# Point mutations in a minibinder against an Oscillospiraceae carbohydrate-binding domain-containing protein

The surface covered by the binder comprised the target's N-terminal strand, a following stretch of loops with a short helix, and residues near its C-terminus. The target was a carbohydrate-binding domain-containing protein from Oscillospiraceae, possibly a single domain of it, and the 65-residue binder met it with two helices.

Target sequence: MSMLVSYSETPLVLDAVSALKVTHYCGHSALDDVYAYFRAFVCGAGLTFSLTSFERRPPRESRVGAALCLDPQAEEYLFFSTNGAMESECALYREQGGGPDLQVRPLALPQQPARFGGSDEQGFYWGCEVLLDEAFLRETFGVRLRPGSVFTGNVYKYAAGEAAFGAAFPSPPGAGLPCRAGFGEFVVVPY

Starting binder: SREIRELQRELDDAQDDVNEAFHAVIRAALDGGDEEGFEEAARAFLRALRRYFDIQRELAALFRR

Backbone model:
């Protein structure tokens, strides 16, 4: 199963592109019933993505995150995560034998993530929007995302300090998060 | 609004249909292919992709209002 990521020369509206939903839960957690998803598009400015969680008052340990291997040939990939208080983390990760992948080093984002929140018919939600601009993509990962580009990744809903989590693509049993072996495909398509 | 959420659900369903149609193209290619069967699968994939973008454009139009 692949996530379609639309490319347009001008910015798109994140609420008007398809969502990748967190639907695969490992273990048992108070967060199993939390609805969360990821949306993304690419334009001349770079890759814009959002993480959304439907939680009225998220505890501080409640997090959403996206792991993105933007160059499928690279050993290292980006993992961004945040909680409802915008205590965000971004770092490079790589595989190691057994368990979750190894954090290699922190990574500074080109712009501060933008928080959003509100309510609709499904309830109260919070989230953030992240721009990985063209210079950051080129300089950090050596990539330029255009129609036909493929990258891999996953999206997680979890609580810090707990082993249970949800993922958009199924992870290997017992692997934890992030785990490159559980990454799915993202395909950039023309708008 | 209810209209927006209906279109968002339709867009998500259309994405699943594109993935199913793409896998059908791959299966037709690997079967060592009846050329007519492959072409039929390819046309179905393009129809699914067109439907996906039609829904996306309709949804986007609601945010311009």
């Amino acid at each position: 199963m692949s996530m379609l990521v639309s490319y347009s020369e001008t910015p798109l509206v994140l609420d008007a592109v398809s969502a990748l939903k967190v639907t695969h839960y490992c273990g048992h957690s108070a967060l199993d019933d939390v609805y969360a998803y990821f949306r993304a598009f690419v334009c001349g400015a770079g890759l814009t993505f959002s993480l959304t969680s439907f939680e009225r008052r998220p505890p501080r340990e409640s997090r959403v995150g996206a792991a993105l291997c933007l160059d499928p040939q690279a050993e290292e990939y980006l993992f961004f995560s945040t909680n409802g208080a915008m205590e965000s983390e971004c770092a490079l990760y790589r595989e190691q034998g057994g368990g979750p992948d190894l954090q290699v080093r922190p990574l500074a984002l080109p712009q501060q993530p933008a928080r959003f929140g509100g309510s609709d018919e499904q309830g109260f939600y919070w989230g953030c929007e992240v721009l990985l601009d063209e210079a950051f993509l080129r300089e950090t990962f050596g990539v330029r995302l255009r129609p036909g580009s493929v990258f891999t990744g996953n999206v997680y809903k979890y609580a810090a300090g707990e082993a249970a989590f949800g993922a958009a693509f199924p992870s290997p049993p017992g692997a934890g998060l992030p785990c490159r072996a559980g990454f799915g495909e993202f395909v950039v398509v023309p708008y | 609004s209810r209209e927006i959420r209906e279109l968002q659900r339709e867009l998500d369903d259309a994405q699943d249909d594109v993935n199913e149609a793409f896998h059908a193209v791959i299966r037709a290619a690997l079967d060592g292919g009846d050329e007519e069967g492959f072409e039929e699968a390819a046309r179905a994939f393009l129809r699914a992709l067109r439907r996906y973008f039609d829904i996306q454009r309709e949804l986007a139009a609601l945010f311009r209002r």

All structures and binding outcomes were predicted from computed models, not measured. Each mutation was made in the binder and compared with the best design so far.

## Round 1: Q15H

Binder Gln15, in helix 1, lay against target Leu4 and hydrogen-bonded to its backbone and to Ser18. Q15H was predicted to give a better binder and was carried forward.

His15 kept the backbone bond and the Leu4 contact, traded the Ser18 bond for packing, and also reached target Met3. The flat imidazole ring probably covered more surface while still offering a polar nitrogen to the strand.

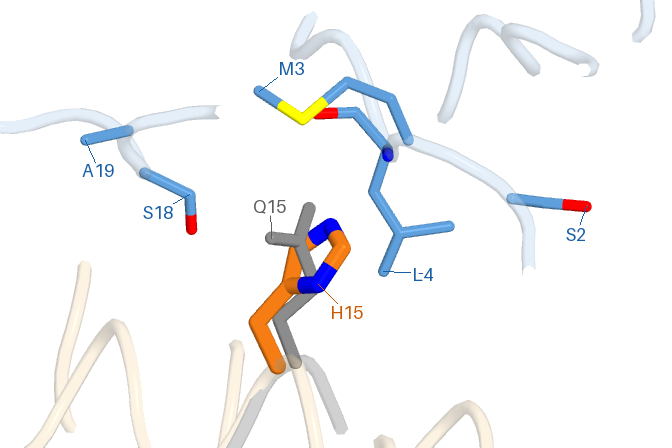
Q15H near target Ser2, Met3, Leu4, Ser18 and Ala19, with the old side chain gray, the new one orange and target residues blue. Throughout, dashed lines are the polar contacts of just the one model drawn; the text follows the consensus of the predictions, so the two can differ.

## Round 2: R57N

Binder Arg57, in helix 2, only grazed target Tyr191. In the R57N variant, the predicted interaction was greatly weakened, and the mutation was dropped.

No reliable bound arrangement emerged. So light a contact hardly explained the loss, although asparagine lacks arginine's charge and favors helices less.

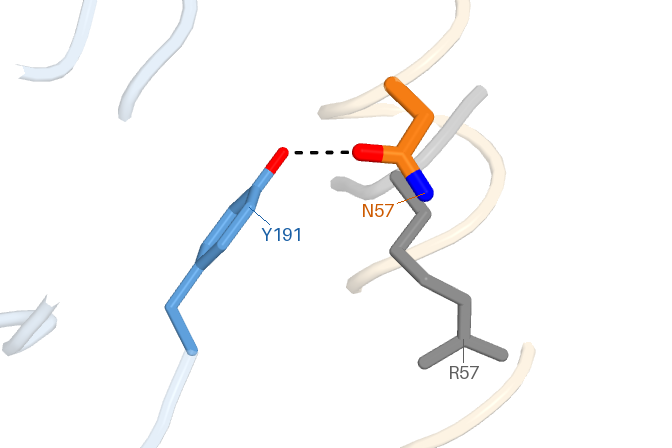
R57N shown with target Tyr191.

## Round 3: F63W

Near the end of helix 2, binder Phe63 rested against target Val13, Asp15 and Ala16. Following F63W, the target was expected to be bound far less well than by the best design so far.

The variant could not be placed with confidence. Tryptophan preserves aromatic character, but its larger ring may not have fitted this patch.

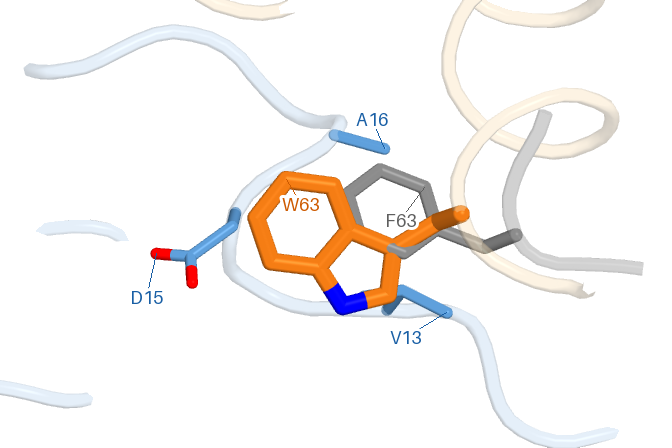
F63W beside target Val13, Asp15 and Ala16.

## Round 4: Q56N

Binder Gln56, in helix 2, hydrogen-bonded to target Ser6 and contacted Tyr191. The computed verdict on Q56N was a large loss.

The modelled complex became uncertain. Asparagine carries the same amide on a side chain one methylene shorter, which may have left Ser6 out of reach.

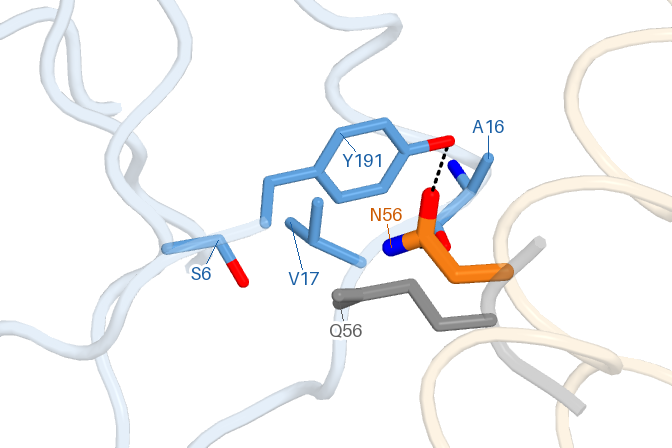
Q56N among target Ser6, Ala16, Val17 and Tyr191.

## Round 5: F53N

Binder Phe53, in helix 2, leaned on Val189 in the target's C-terminal strand. With F53N, predicted binding weakened sharply.

No dependable binding mode was found. A small polar amide was probably a poor substitute for a phenyl ring against this nonpolar surface.

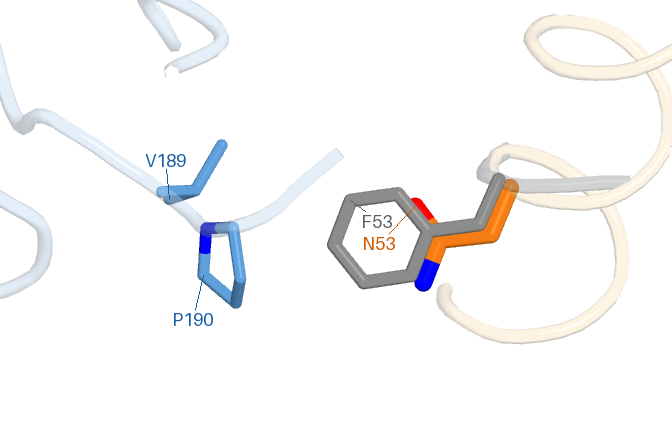
F53N laid onto the earlier design's pose, with target Val189 and Pro190.

## Round 6: D12G

Binder Asp12, in helix 1, formed a salt bridge with target Lys21 and a hydrogen bond to the Ala19 backbone. D12G was predicted to give a much poorer binder.

Its position on the target was unresolved. Glycine removed the carboxylate behind these interactions and may also have loosened the helix.

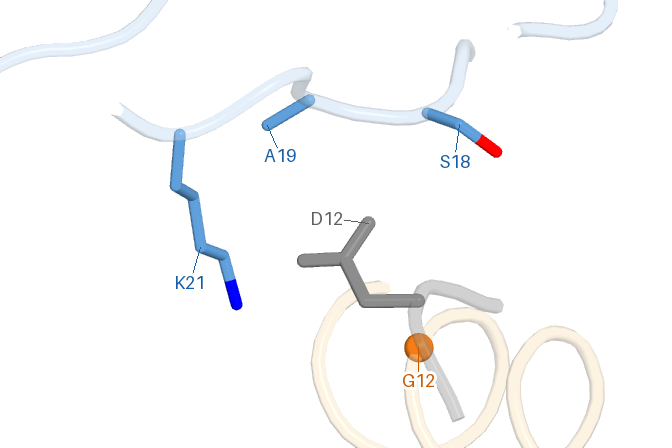
D12G laid onto the earlier design's pose, with target Ser18, Ala19 and Lys21.

## Round 7: A60N

Binder Ala60, in helix 2, made marginal contact with target Ala16 and Tyr191. In the A60N variant, the modelled interaction was roughly preserved, and the best design so far was retained.

Asn60 hydrogen-bonded to Tyr191, and binder Arg64 gained a bond to the backbone of target Pro11. These additions may have been offset by the cost of stripping water from polar groups.

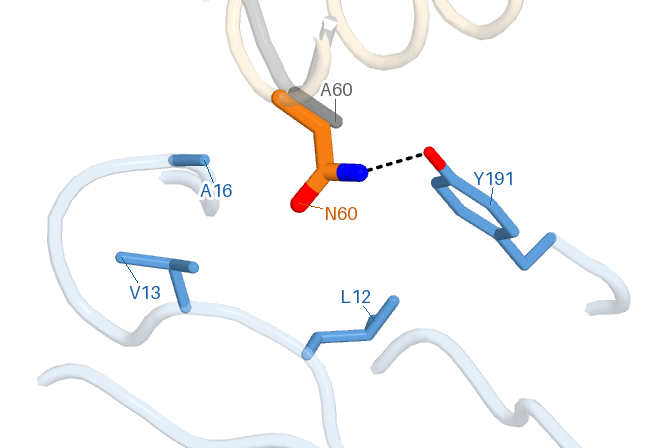
A60N near target Leu12, Val13, Ala16 and Tyr191.

## Round 8: D12Q

This mutation again replaced binder Asp12, the partner of target Lys21 and the Ala19 backbone. Following D12Q, the target was predicted to be held far more weakly.

The model gave no trustworthy complex. Glutamine can form hydrogen bonds and suits a helix, so this result and that of glycine together suggested a need for aspartate's charge, its particular reach, or both.

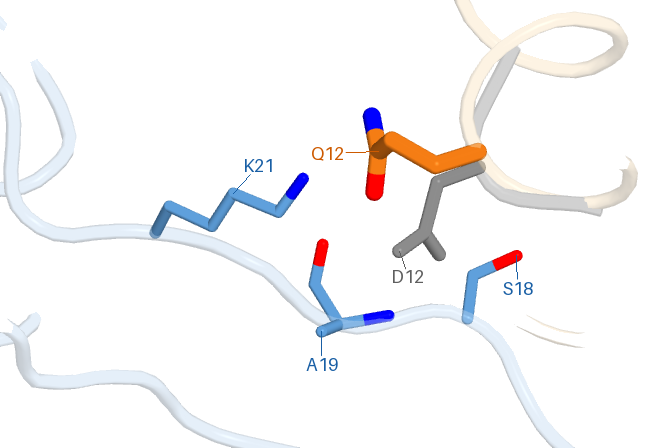
D12Q superposed on the earlier design's pose, with target Ser18, Ala19 and Lys21.

## Round 9: L49R

Binder Leu49, in helix 2, just brushed target Leu4. L49R was assessed as a large loss in predicted binding.

The variant had no well-defined placement. The faint original contact did not account for this, but a long, charged side chain may have been unsuited to the nonpolar surroundings.

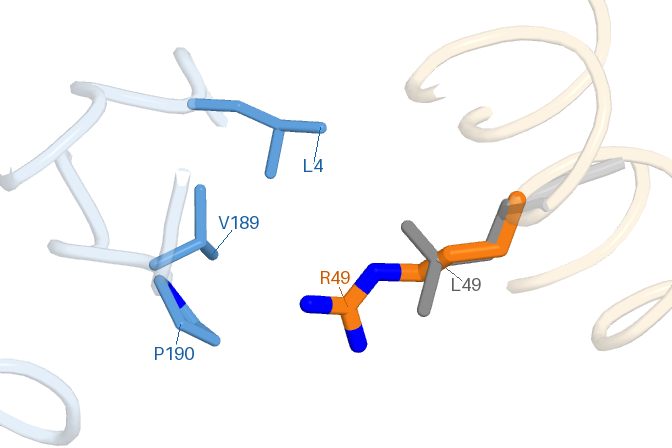
L49R laid onto the earlier design's pose, with target Leu4, Val189 and Pro190.

## Round 10: V18Y

Binder Val18, in helix 1, sat against target Leu4. With V18Y, predicted binding fell steeply.

No convincing complex was obtained. Tyrosine is much bulkier than valine and probably crowded the space between the helix and the target strand.

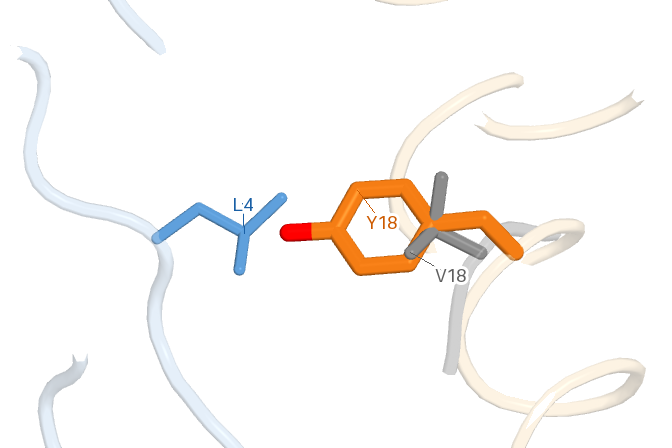
V18Y laid onto the earlier design's pose, with target Leu4.

## Round 11: A60L

Binder Ala60 still lay at the fringe of target Ala16 and Tyr191. A60L was predicted to give a far worse binder.

The bound geometry was uncertain. Because the similarly sized asparagine had been tolerated, size alone was an unlikely cause. Leucine's nonpolar, nonplanar branch may have fitted poorly where a flat amide could bond to Tyr191.

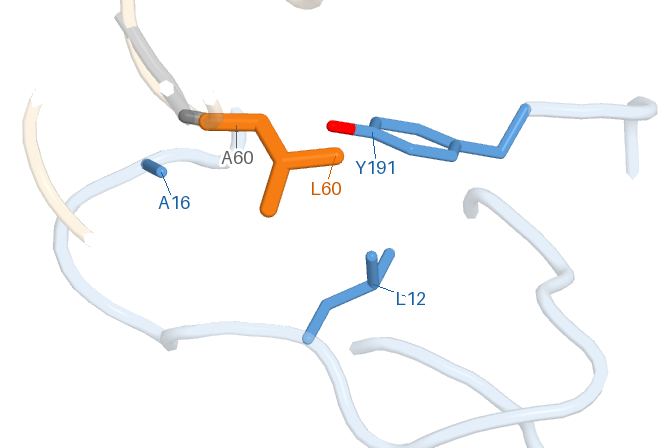
A60L superposed on the earlier design's pose, with target Leu12, Ala16 and Tyr191.

## Round 12: V18A

This round returned to binder Val18 and its contact with target Leu4. In the V18A variant, the predicted interaction was greatly strengthened, and the design carrying Q15H+V18A became the best so far.

Ala18 itself scarcely reached Leu4, but its neighbors shifted. Binder Leu11 gained packing against target Ser18, Asp12 a hydrogen bond to that serine, and Asn19 packing against target Ser2. Binder Tyr52 lost its Leu4 contact and a hydrogen bond to Ser18. Consistent with the tyrosine result, a smaller side chain may have let helix 1 settle more favorably. Alanine also favors helices more than valine does.

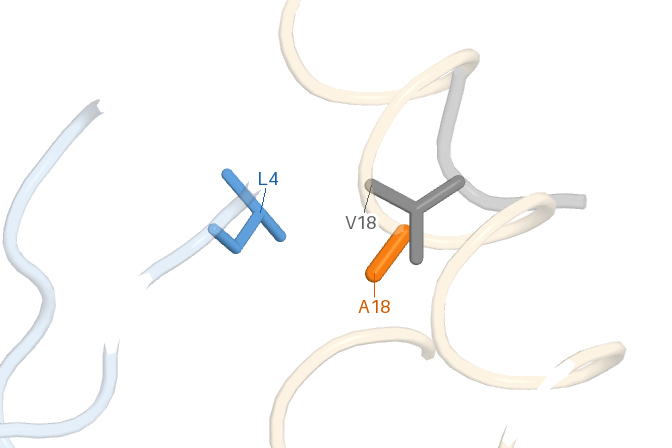
V18A beside target Leu4.

## Round 13: F53N

In the updated design, binder Phe53 spanned target Val189, Pro190 and Tyr191. Following F53N, the target was expected to be bound much less well.

As in round 5, the complex could not be modelled reliably. The same result in both backgrounds supported a role for the ring in covering the target's C-terminal patch.

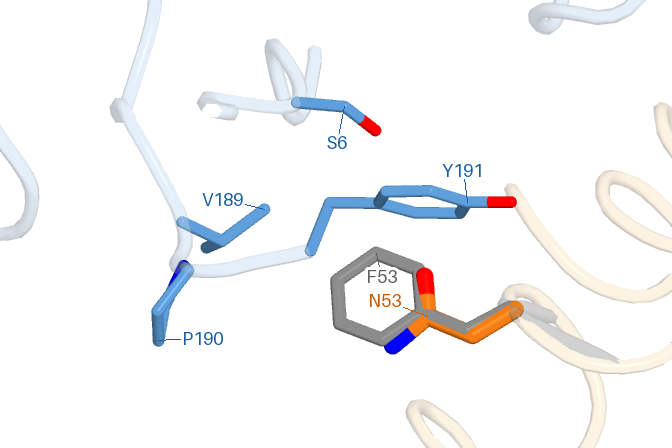
F53N laid onto the earlier design's pose, with target Ser6, Val189, Pro190 and Tyr191.

## Round 14: Q56P

Binder Gln56 now contacted target Ala16, Val17 and Tyr191 while hydrogen-bonding to Ser6. The computed verdict on Q56P was a heavy loss.

No credible bound arrangement was found. Like asparagine, proline probably could not reproduce glutamine's reach to Ser6, and it may also have kinked helix 2.

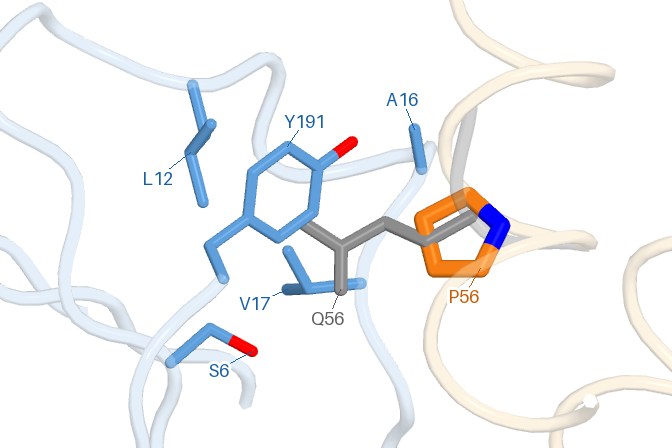
Q56P laid onto the earlier design's pose, with target Ser6, Leu12, Ala16, Val17 and Tyr191.

## Round 15: N19A

Binder Asn19, in helix 1, lay against target Ser2 and hydrogen-bonded to its side chain and backbone. With N19A, predicted binding improved, and the mutation was kept.

Ala19 gave up those bonds and instead nestled against target Met1 and Leu4. A helix-favoring methyl group may have suited these nonpolar residues better. In this model Ser2 still had a hydrogen-bonding partner, binder His23.

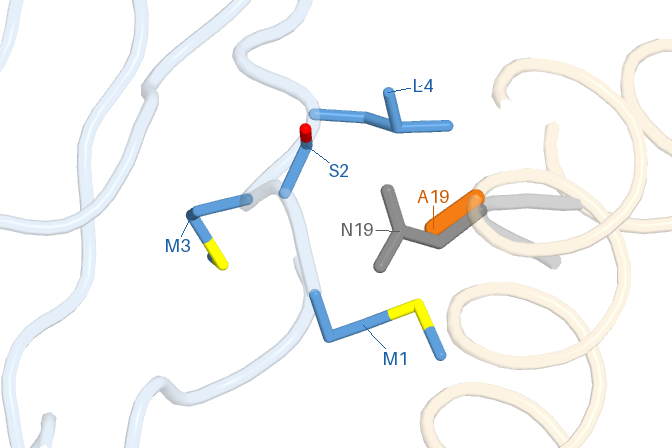
N19A beside target Met1, Ser2, Met3 and Leu4.

## Final design

The best design overall carried Q15H+V18A+N19A. It was predicted to bind far better than the starting design, and its interface was modelled with confidence.

Final binder: SREIRELQRELDDAHDDAAEAFHAVIRAALDGGDEEGFEEAARAFLRALRRYFDIQRELAALFRR

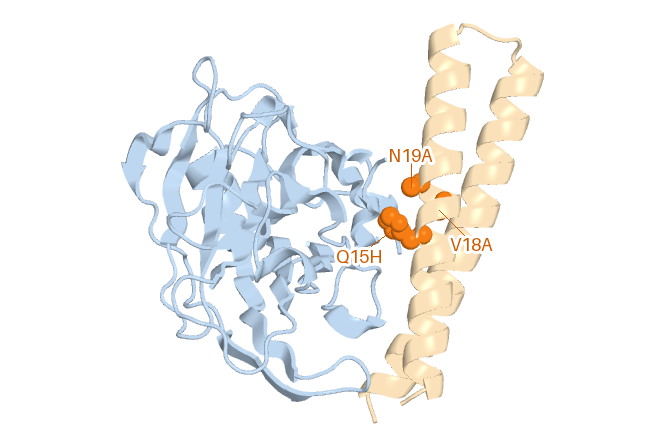
The final complex, with the target pale blue, the binder pale orange and side chains that differ from the start as orange spheres.

## What the target wants from a binder

Along the target's N-terminal strand, the predictions favored a compact face on helix 1: histidine at binder position 15, bonding to the Leu4 backbone, and alanine at 18 and 19. At position 12 they favored aspartate, paired with target Lys21 and bonded to Ser18 and Ala19.

On helix 2, they favored phenylalanine at 53 over target Val189, Pro190 and Tyr191, glutamine at 56 reaching Ser6, and phenylalanine at 63 against Val13, Asp15 and Ala16. Binder Leu49 and Arg57 were worth retaining and, in the final model, contacted target Val189 and Tyr191, respectively. Position 60 accepted alanine or asparagine.

The predictions disfavored added bulk at 18 or 63, leucine at 60, arginine at 49, loss of charge at 12 or 57, a small polar residue at 53, and a shorter side chain or proline at 56. New hydrogen bonds did not guarantee a predicted gain, and close fit appeared to matter more.